# A nanobody against a Pseudomonas DUF3841 protein

The target is a DUF3841 domain-containing protein from Pseudomonas.

Target sequence: MLTNQSSLALTRQKWCDFFADDSGRVTAWTFVPEAILPQILSGEIQECTVDHSEEDPLFRMAYQWMMDCMDESGIAGRKPGQSPWWCWIRTDKDYTKPSNRHGGEGQVLLELSIPANELLMSDFGMWHVPLNYWINAEGEEEEAFEQEIKAAGYSIWADKPLPEPFHSRVQEKWKDVFELEKVNGFTDEFESKSIQGVYWNLRPDIIKGVVEPAVFVDDDDHQEEE

Starting nanobody sequence: QVQLVESGGGSVQAGGSLRLSCAASGSTLSTYIIGWFRQAPGKEREGVAALFADDGFTYYADSVKGRFTVSLDNAKNTVYLQMNSLKPEDTALYYCAASLRRRGGFLAPEAYDYWGQGTQVTVSA

Co-folded model of the target and the binder:
Amino acid sequence: MLTNQSSLALTRQKWCDFFADDSGRVTAWTFVPEAILPQILSGEIQECTVDHSEEDPLFRMAYQWMMDCMDESGIAGRKPGQSPWWCWIRTDKDYTKPSNRHGGEGQVLLELSIPANELLMSDFGMWHVPLNYWINAEGEEEEAFEQEIKAAGYSIWADKPLPEPFHSRVQEKWKDVFELEKVNGFTDEFESKSIQGVYWNLRPDIIKGVVEPAVFVDDDDHQEEE
Amino acid sequence: QVQLVESGGGSVQAGGSLRLSCAASGSTLSTYIIGWFRQAPGKEREGVAALFADDGFTYYADSVKGRFTVSLDNAKNTVYLQMNSLKPEDTALYYCAASLRRRGGFLAPEAYDYWGQGTQVTVSA
């Protein structure tokens, strides 16, 4: 029976189905602090509580927008005050698990098997458009939008978030981050683009194990200059 | 706060390669957005490439896509611009720029707070 799901819910389901294995689960990877790994493995820590309140207000808006998209997409499991966990579905160079360049000092890499109904995937490259409060547009379209804003008496650099109706138009274009087959200057061809995901709960039952990151070697091989 | 110094410019024949470096001091680049810009004589400064140091995202102008690659060496606190298949129209003074603020316009000079003094690239036919 078809439901009256949002367009985003249908898009989420499409891509989760594309990446899911026969059990309806998606393989993914996430870096977590080694210091809290025992609590994660025991299930004592299942919720991400990263607080973006001390960051740039536009940065916080982008993260709140992503959480609103998770709700719109039909993902359940959000609790009050919770931030989502982030993961990689694939990276742009390896089409496999993340390299050591994707992690930080003091982090370990977990391999996950996430139920498809708990995951919202997005384009890593395009995600930087919401993070920077920009329109997902280039060339003449971008120029036309900037001219329209200026003609209305605003500055794209000083008046963020923009007043309505510009704000709503900007956020509607951000939803293209969920259309994984789209290509523009912010992202690569589908076969090579990095794909990230968000989910609410990092439970022991979705953790396959701690794995070694891929080893990244600089394409230019500049080790001799060290 | 952060100071940027470009190097690696020079003269090459069309089809050649150069690697520019942008060494940073006074602050680590690990959370900056770094951009490469260029300005040819009589032309406006234009964005060439941008790199988000925290997660490795890169963005390129259409004119250089596939030919230029931006990268970061955190240990050396240095950003590189690898330029391959150079054309005479790539001739310009090249600048490195940086910002901690996320303001969009990845290739717009207005998005960047700190600038180097530039290094000259000349590509002969």

Every structure and binding outcome here is a computational prediction, and none comes from an experiment.

## The aromatic side chains around target Phe186

The first mutant is F106Y in CDR3, with residues numbered sequentially along each chain. Computationally, it binds far less favorably than the starting design, which serves as the reference until a mutant improves on it. The binder's Phe106 rests against target His128, Asn132 and Phe186, whereas the tyrosine version cannot be placed reliably on the target. The only addition is a hydroxyl, so I suspect that the tip of the ring has no room or no partner for a polar group.

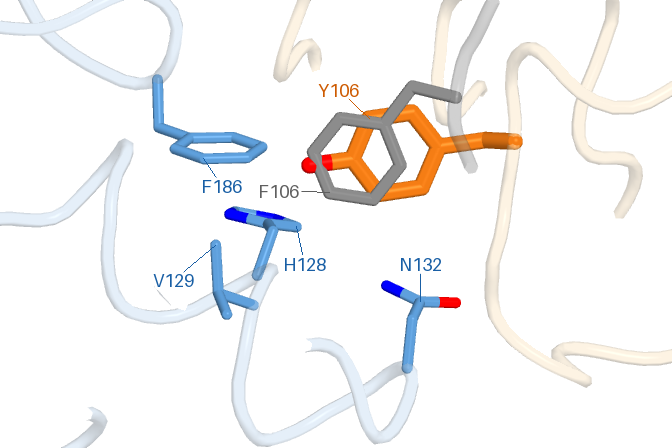
F106Y beside target His128, Val129, Asn132 and Phe186, with the old side chain in gray, the new one in orange and target residues in blue. Here and below, any dashes link polar atoms that lie close in one sampled model; the discussion ignores those that don't recur across predictions.

Versus the reference, Y59V in CDR2 is predicted to bind worse. The binder's Tyr59 hydrogen-bonds to target Glu138 and lays its ring against Gly185 and Phe186 in a target loop. Valine only grazes Gly185, and the nanobody shifts on the target. A short, branched side chain presumably cannot span this site, and it has no hydroxyl to offer the carboxylate. Tyr59 stays.

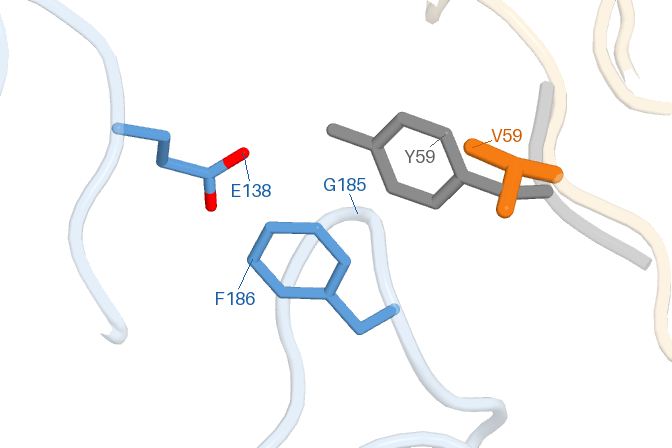
Y59V with target Glu138, Gly185 and Phe186.

## CDR3 at target Trp157

With A111E, modelled binding moves sharply downward from the reference. The binder's Ala111 puts its methyl group against target Trp157, and the glutamate mutant yields no trustworthy complex. A longer, charged side chain may be hard to accommodate beside the indole, though I cannot separate size from charge here. The alanine is kept.

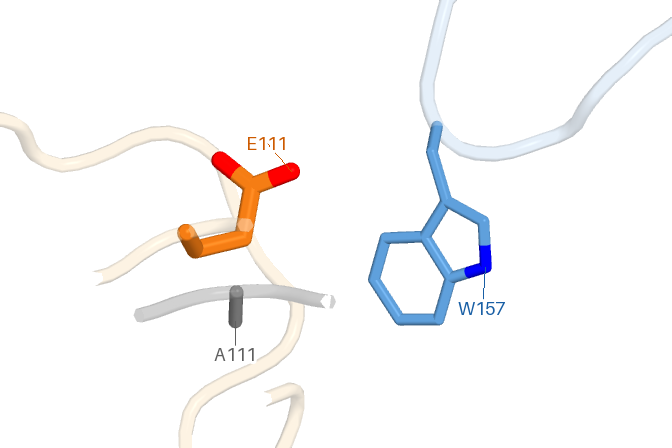
A111E next to target Trp157.

For A108Q, the predicted outcome is a gain of affinity. The binder's Ala108 also touches target Trp157. Glutamine preserves that contact and adds hydrogen bonds to target Glu142 and Glu146, while the binder's Phe106 trades target His128 for Val129. A neutral amide can donate hydrogen bonds to carboxylates while its methylenes lie against a ring, which plausibly explains the gain. The A108Q mutant becomes the reference.

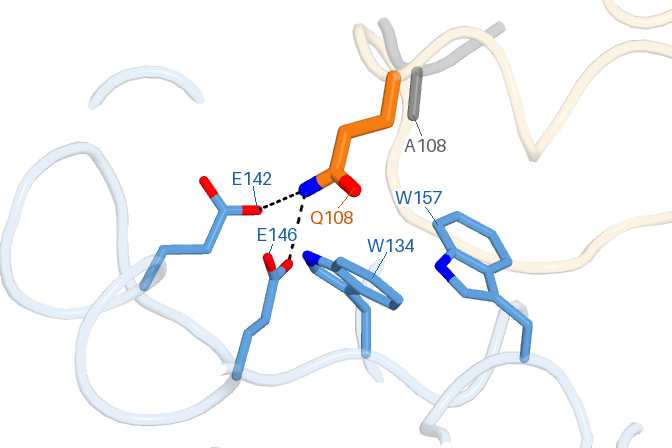
A108Q among target Trp134, Glu142, Glu146 and Trp157.

## From target His128 to Trp157

After D55N/F106W, the binder is expected to hold the target more loosely than the reference does. In CDR2, Asn55 keeps the aspartate's hydrogen bond to target His128 and its contact with Phe124, but no longer packs against the histidine. In CDR3, Trp106 retains target Val129, Asn132 and Phe186 and also reaches His128 and Trp134.

The surroundings adjust too. The binder's Phe52 moves from target Asn132 to Phe186, and its Phe57 meets target Ser194. Binder Tyr60 gains a backbone hydrogen bond with target Gly185, while binder Arg103 loses its backbone bond to target Lys160. More extensive contact is evidently no guarantee of better predicted binding. The indole may crowd the site, or the aspartate's charge may matter beside His128, but the pair does not tell us which. Neither mutation is kept.

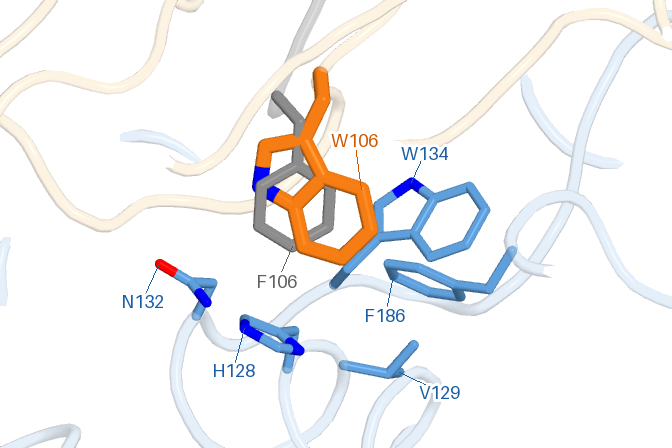
F106W with target His128, Val129, Asn132, Trp134 and Phe186.

The G105S/A111W mutant's computed affinity falls far below that of the reference. Beforehand, the binder's Gly105 just brushes target Trp134 and Trp157, and its Ala111 leans on Trp157. Afterward, there is no dependable binding geometry to inspect. Both mutations add bulk near the same tryptophan, and losing glycine also restricts the backbone, so either could be responsible. Both are dropped.

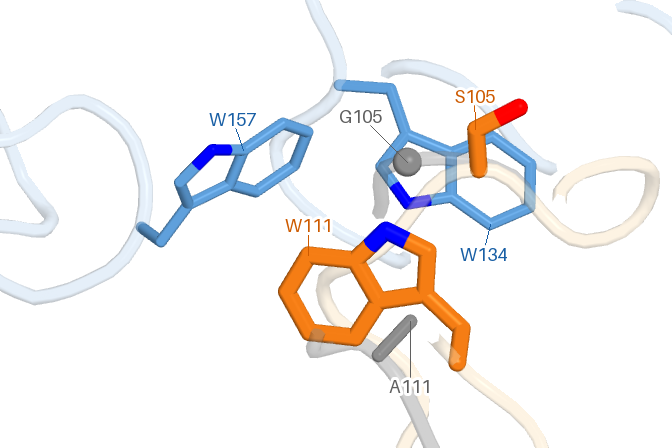
G105S/A111W near target Trp134 and Trp157.

In the calculations, the binder carrying E110D/A111Q binds much less favorably than the reference. Its Asp110 still touches target Trp157, as the glutamate does, but Gln111 gives up the alanine's contact with that ring and finds no lasting replacement. The binder's Phe106 also slips from target Val129 back to His128. The pair is discarded. Every mutant so far that enlarges position 111 fares very badly, which suggests a space suited to a methyl group, although only A111E tests the position alone.

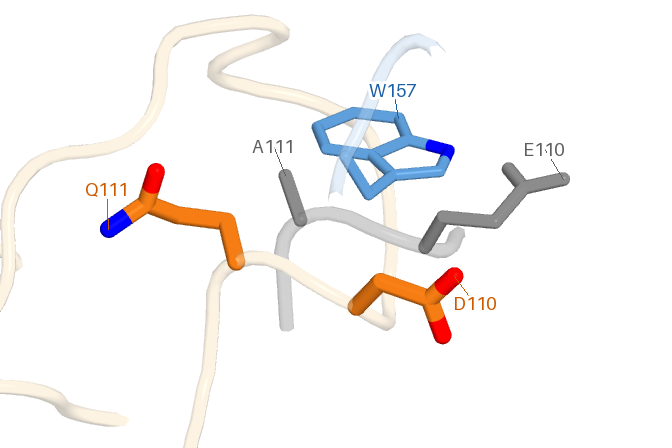
E110D/A111Q beside target Trp157.

## CDR2 and CDR3 around the His128 helix and Phe186 loop

Against the reference, Y59A is predicted to bind far worse. Alanine still touches target Phe186, but the tyrosine's hydrogen bond to Glu138 is gone, along with its packing against Glu138 and Gly185. Elsewhere, binder Lys65 gains a hydrogen bond to the backbone of target Asn184, binder Arg103 leaves target Trp157, and binder Phe106 exchanges target Val129 for His128. As with valine, the likely problem is a side chain too short to bridge Glu138 and the Phe186 loop. Tyr59 is retained.

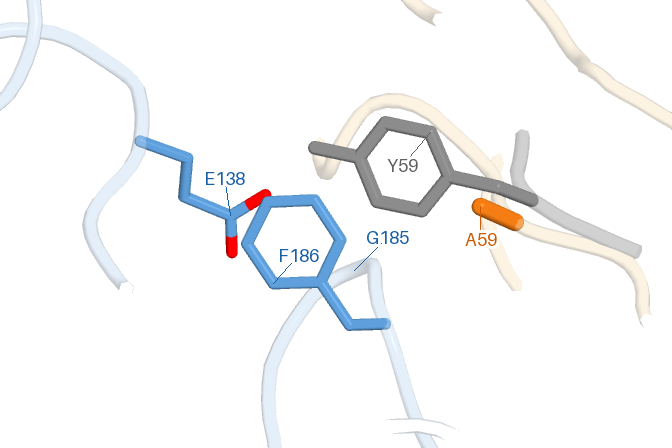
Y59A with target Glu138, Gly185 and Phe186.

Per the model, F106D sends binding steeply downward from the reference. The binder's Phe106 sits against target Val129, Asn132 and Phe186, and with aspartate there the complex has no convincing arrangement. My reading is that removing the ring costs nonpolar packing, while stripping water from a carboxylate adds a further penalty. The reference is unchanged.

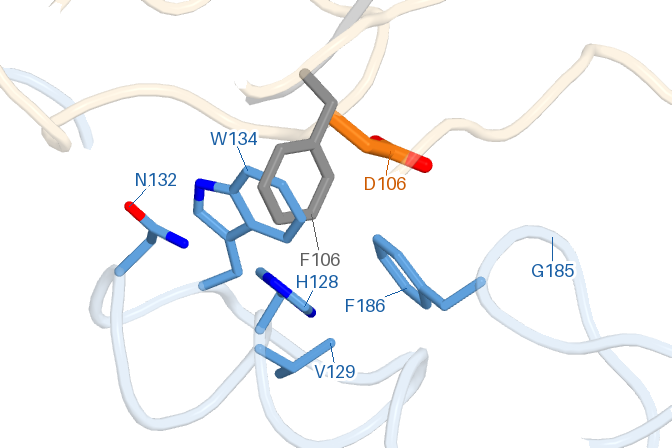
F106D among target His128, Val129, Asn132, Trp134, Gly185 and Phe186.

For F52L/Y59D, the prediction is a large loss of affinity. In the reference, the binder's Phe52 contacts target His128 and Asn132, and its Tyr59 hydrogen-bonds to target Glu138 while covering Gly185 and Phe186. The mutant's placement is too uncertain to assign new contacts. It loses both CDR2 rings, and Asp59 could put a negative charge near Glu138. Since replacing Tyr59 is already costly alone, this says little about leucine at 52. Neither mutation goes forward.

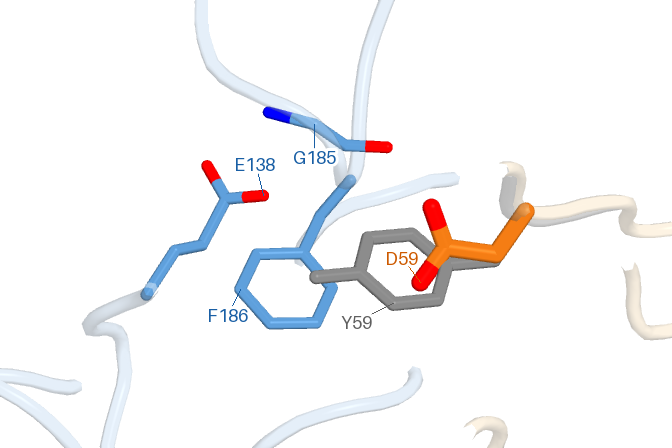
Y59D, with the mutant superimposed on the reference's pose, beside target Glu138, Gly185 and Phe186.

After F57Y/R101S, the binder is expected to grip the target more tightly than the reference does. In CDR2, Tyr57 keeps the phenylalanine's packing against target Phe124, Gly125 and His128 and adds a hydrogen bond to Ser194. Position 101 in CDR3 makes no persistent target contact as either arginine or serine. The nanobody also resettles: its Phe52 moves from target Asn132 to Phe186, its Tyr59 reaches target Trp134, and its Tyr60 forms a backbone-to-backbone hydrogen bond with target Gly185.

The new hydroxyl is an attractive explanation, because it finds a partner without sacrificing the ring's contacts. However, R101S could act through loop shape or overall charge, so the credit belongs to the pair. Both mutations join A108Q in the new reference.

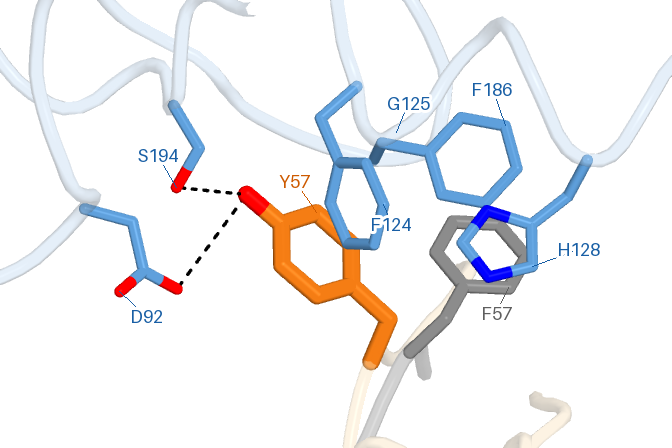
F57Y with target Asp92, Phe124, Gly125, His128, Phe186 and Ser194.

On this background, the F106Y mutant's predicted affinity decreases greatly. The binder's Phe106 is now surrounded by target His128, Val129, Asn132, Trp134 and Phe186, and tyrosine again leaves the binding mode unresolved. Seeing this on both backgrounds strengthens the inference that the site is snug and inhospitable to a hydroxyl, unlike the site around binder position 57, where target Ser194 offers a partner. Phe106 stays.

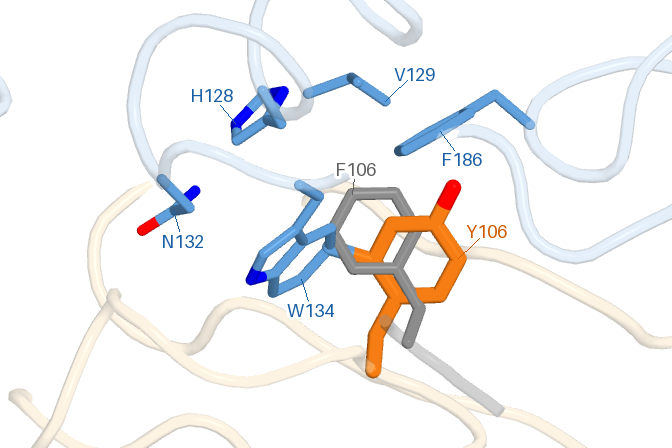
F106Y among target His128, Val129, Asn132, Trp134 and Phe186.

## CDR3 beside target Glu142

Computationally, the binder carrying Q108F binds less favorably than the reference. In the current pose, its Gln108 hydrogen-bonds to target Glu142 and lies against both Glu142 and Trp157. Phenylalanine keeps Trp157 and picks up target Trp134, but loses Glu142 altogether. The extra aromatic contact apparently does not repay the lost polar interaction, and the mutation is set aside.

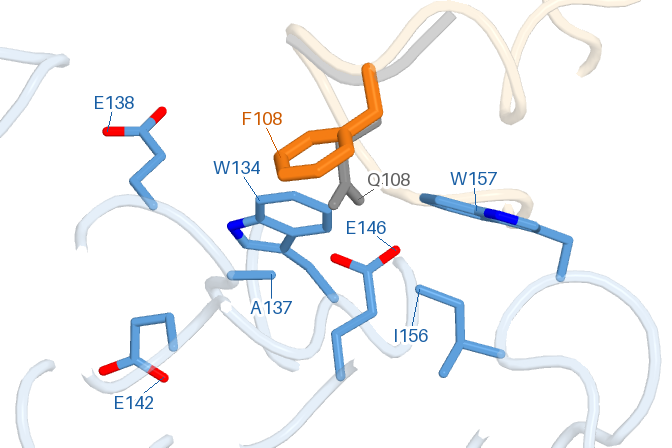
Q108F with target Trp134, Ala137, Glu138, Glu142, Glu146, Ile156 and Trp157.

Versus the reference, Q108S is predicted to bind about equally well. Serine no longer packs against target Glu142, but it still hydrogen-bonds to it and still touches Trp157. The binder's Tyr59 also loses its packing against target Glu138, with no evident net cost. Taken together, alanine, phenylalanine, glutamine and serine suggest that a hydrogen-bond donor matters more at 108 than side-chain length. With no clear gain, Gln108 remains.

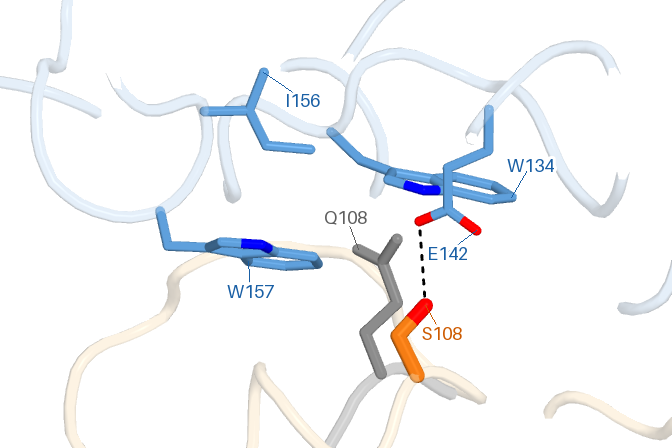
Q108S with target Trp134, Glu142, Ile156 and Trp157.

## The whole interface

The best design overall is F57Y/R101S/A108Q. It is predicted to bind far better than the starting nanobody, although confidence in its modelled interface is only moderate.

Final sequence: QVQLVESGGGSVQAGGSLRLSCAASGSTLSTYIIGWFRQAPGKEREGVAALFADDGYTYYADSVKGRFTVSLDNAKNTVYLQMNSLKPEDTALYYCAASLSRRGGFLQPEAYDYWGQGTQVTVSA

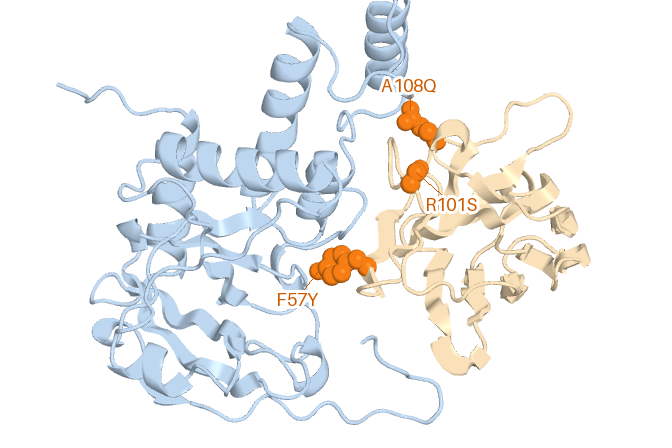
The final complex, with the target in pale blue, the binder in pale orange and the side chains that differ from the start as orange spheres.

The predictions favor a binder that sets aromatic rings against the target's His128 helix and Phe186 loop. Phenylalanine is the best residue tried at binder position 106, and Phe52 shares that target surface. Position 59 favors tyrosine, which both covers the loop and reaches target Glu138. Tyrosine at 57 adds a bond to target Ser194, though its benefit is seen only together with Ser101. Binder Asp55 hydrogen-bonds to target His128, and binder Gly104 pairs backbones with target Asn132, but neither is tested alone.

Near target Trp157, the predictions favor a neutral donor such as glutamine or serine at binder position 108, within reach of target Glu142, and a small alanine at 111. Keeping Gly105 and Glu110 in the binder is prudent, though each is changed only alongside position 111. They argue against a hydroxyl or a negative charge at 106, a short side chain at 59, added bulk at 111 and a purely nonpolar side chain at 108.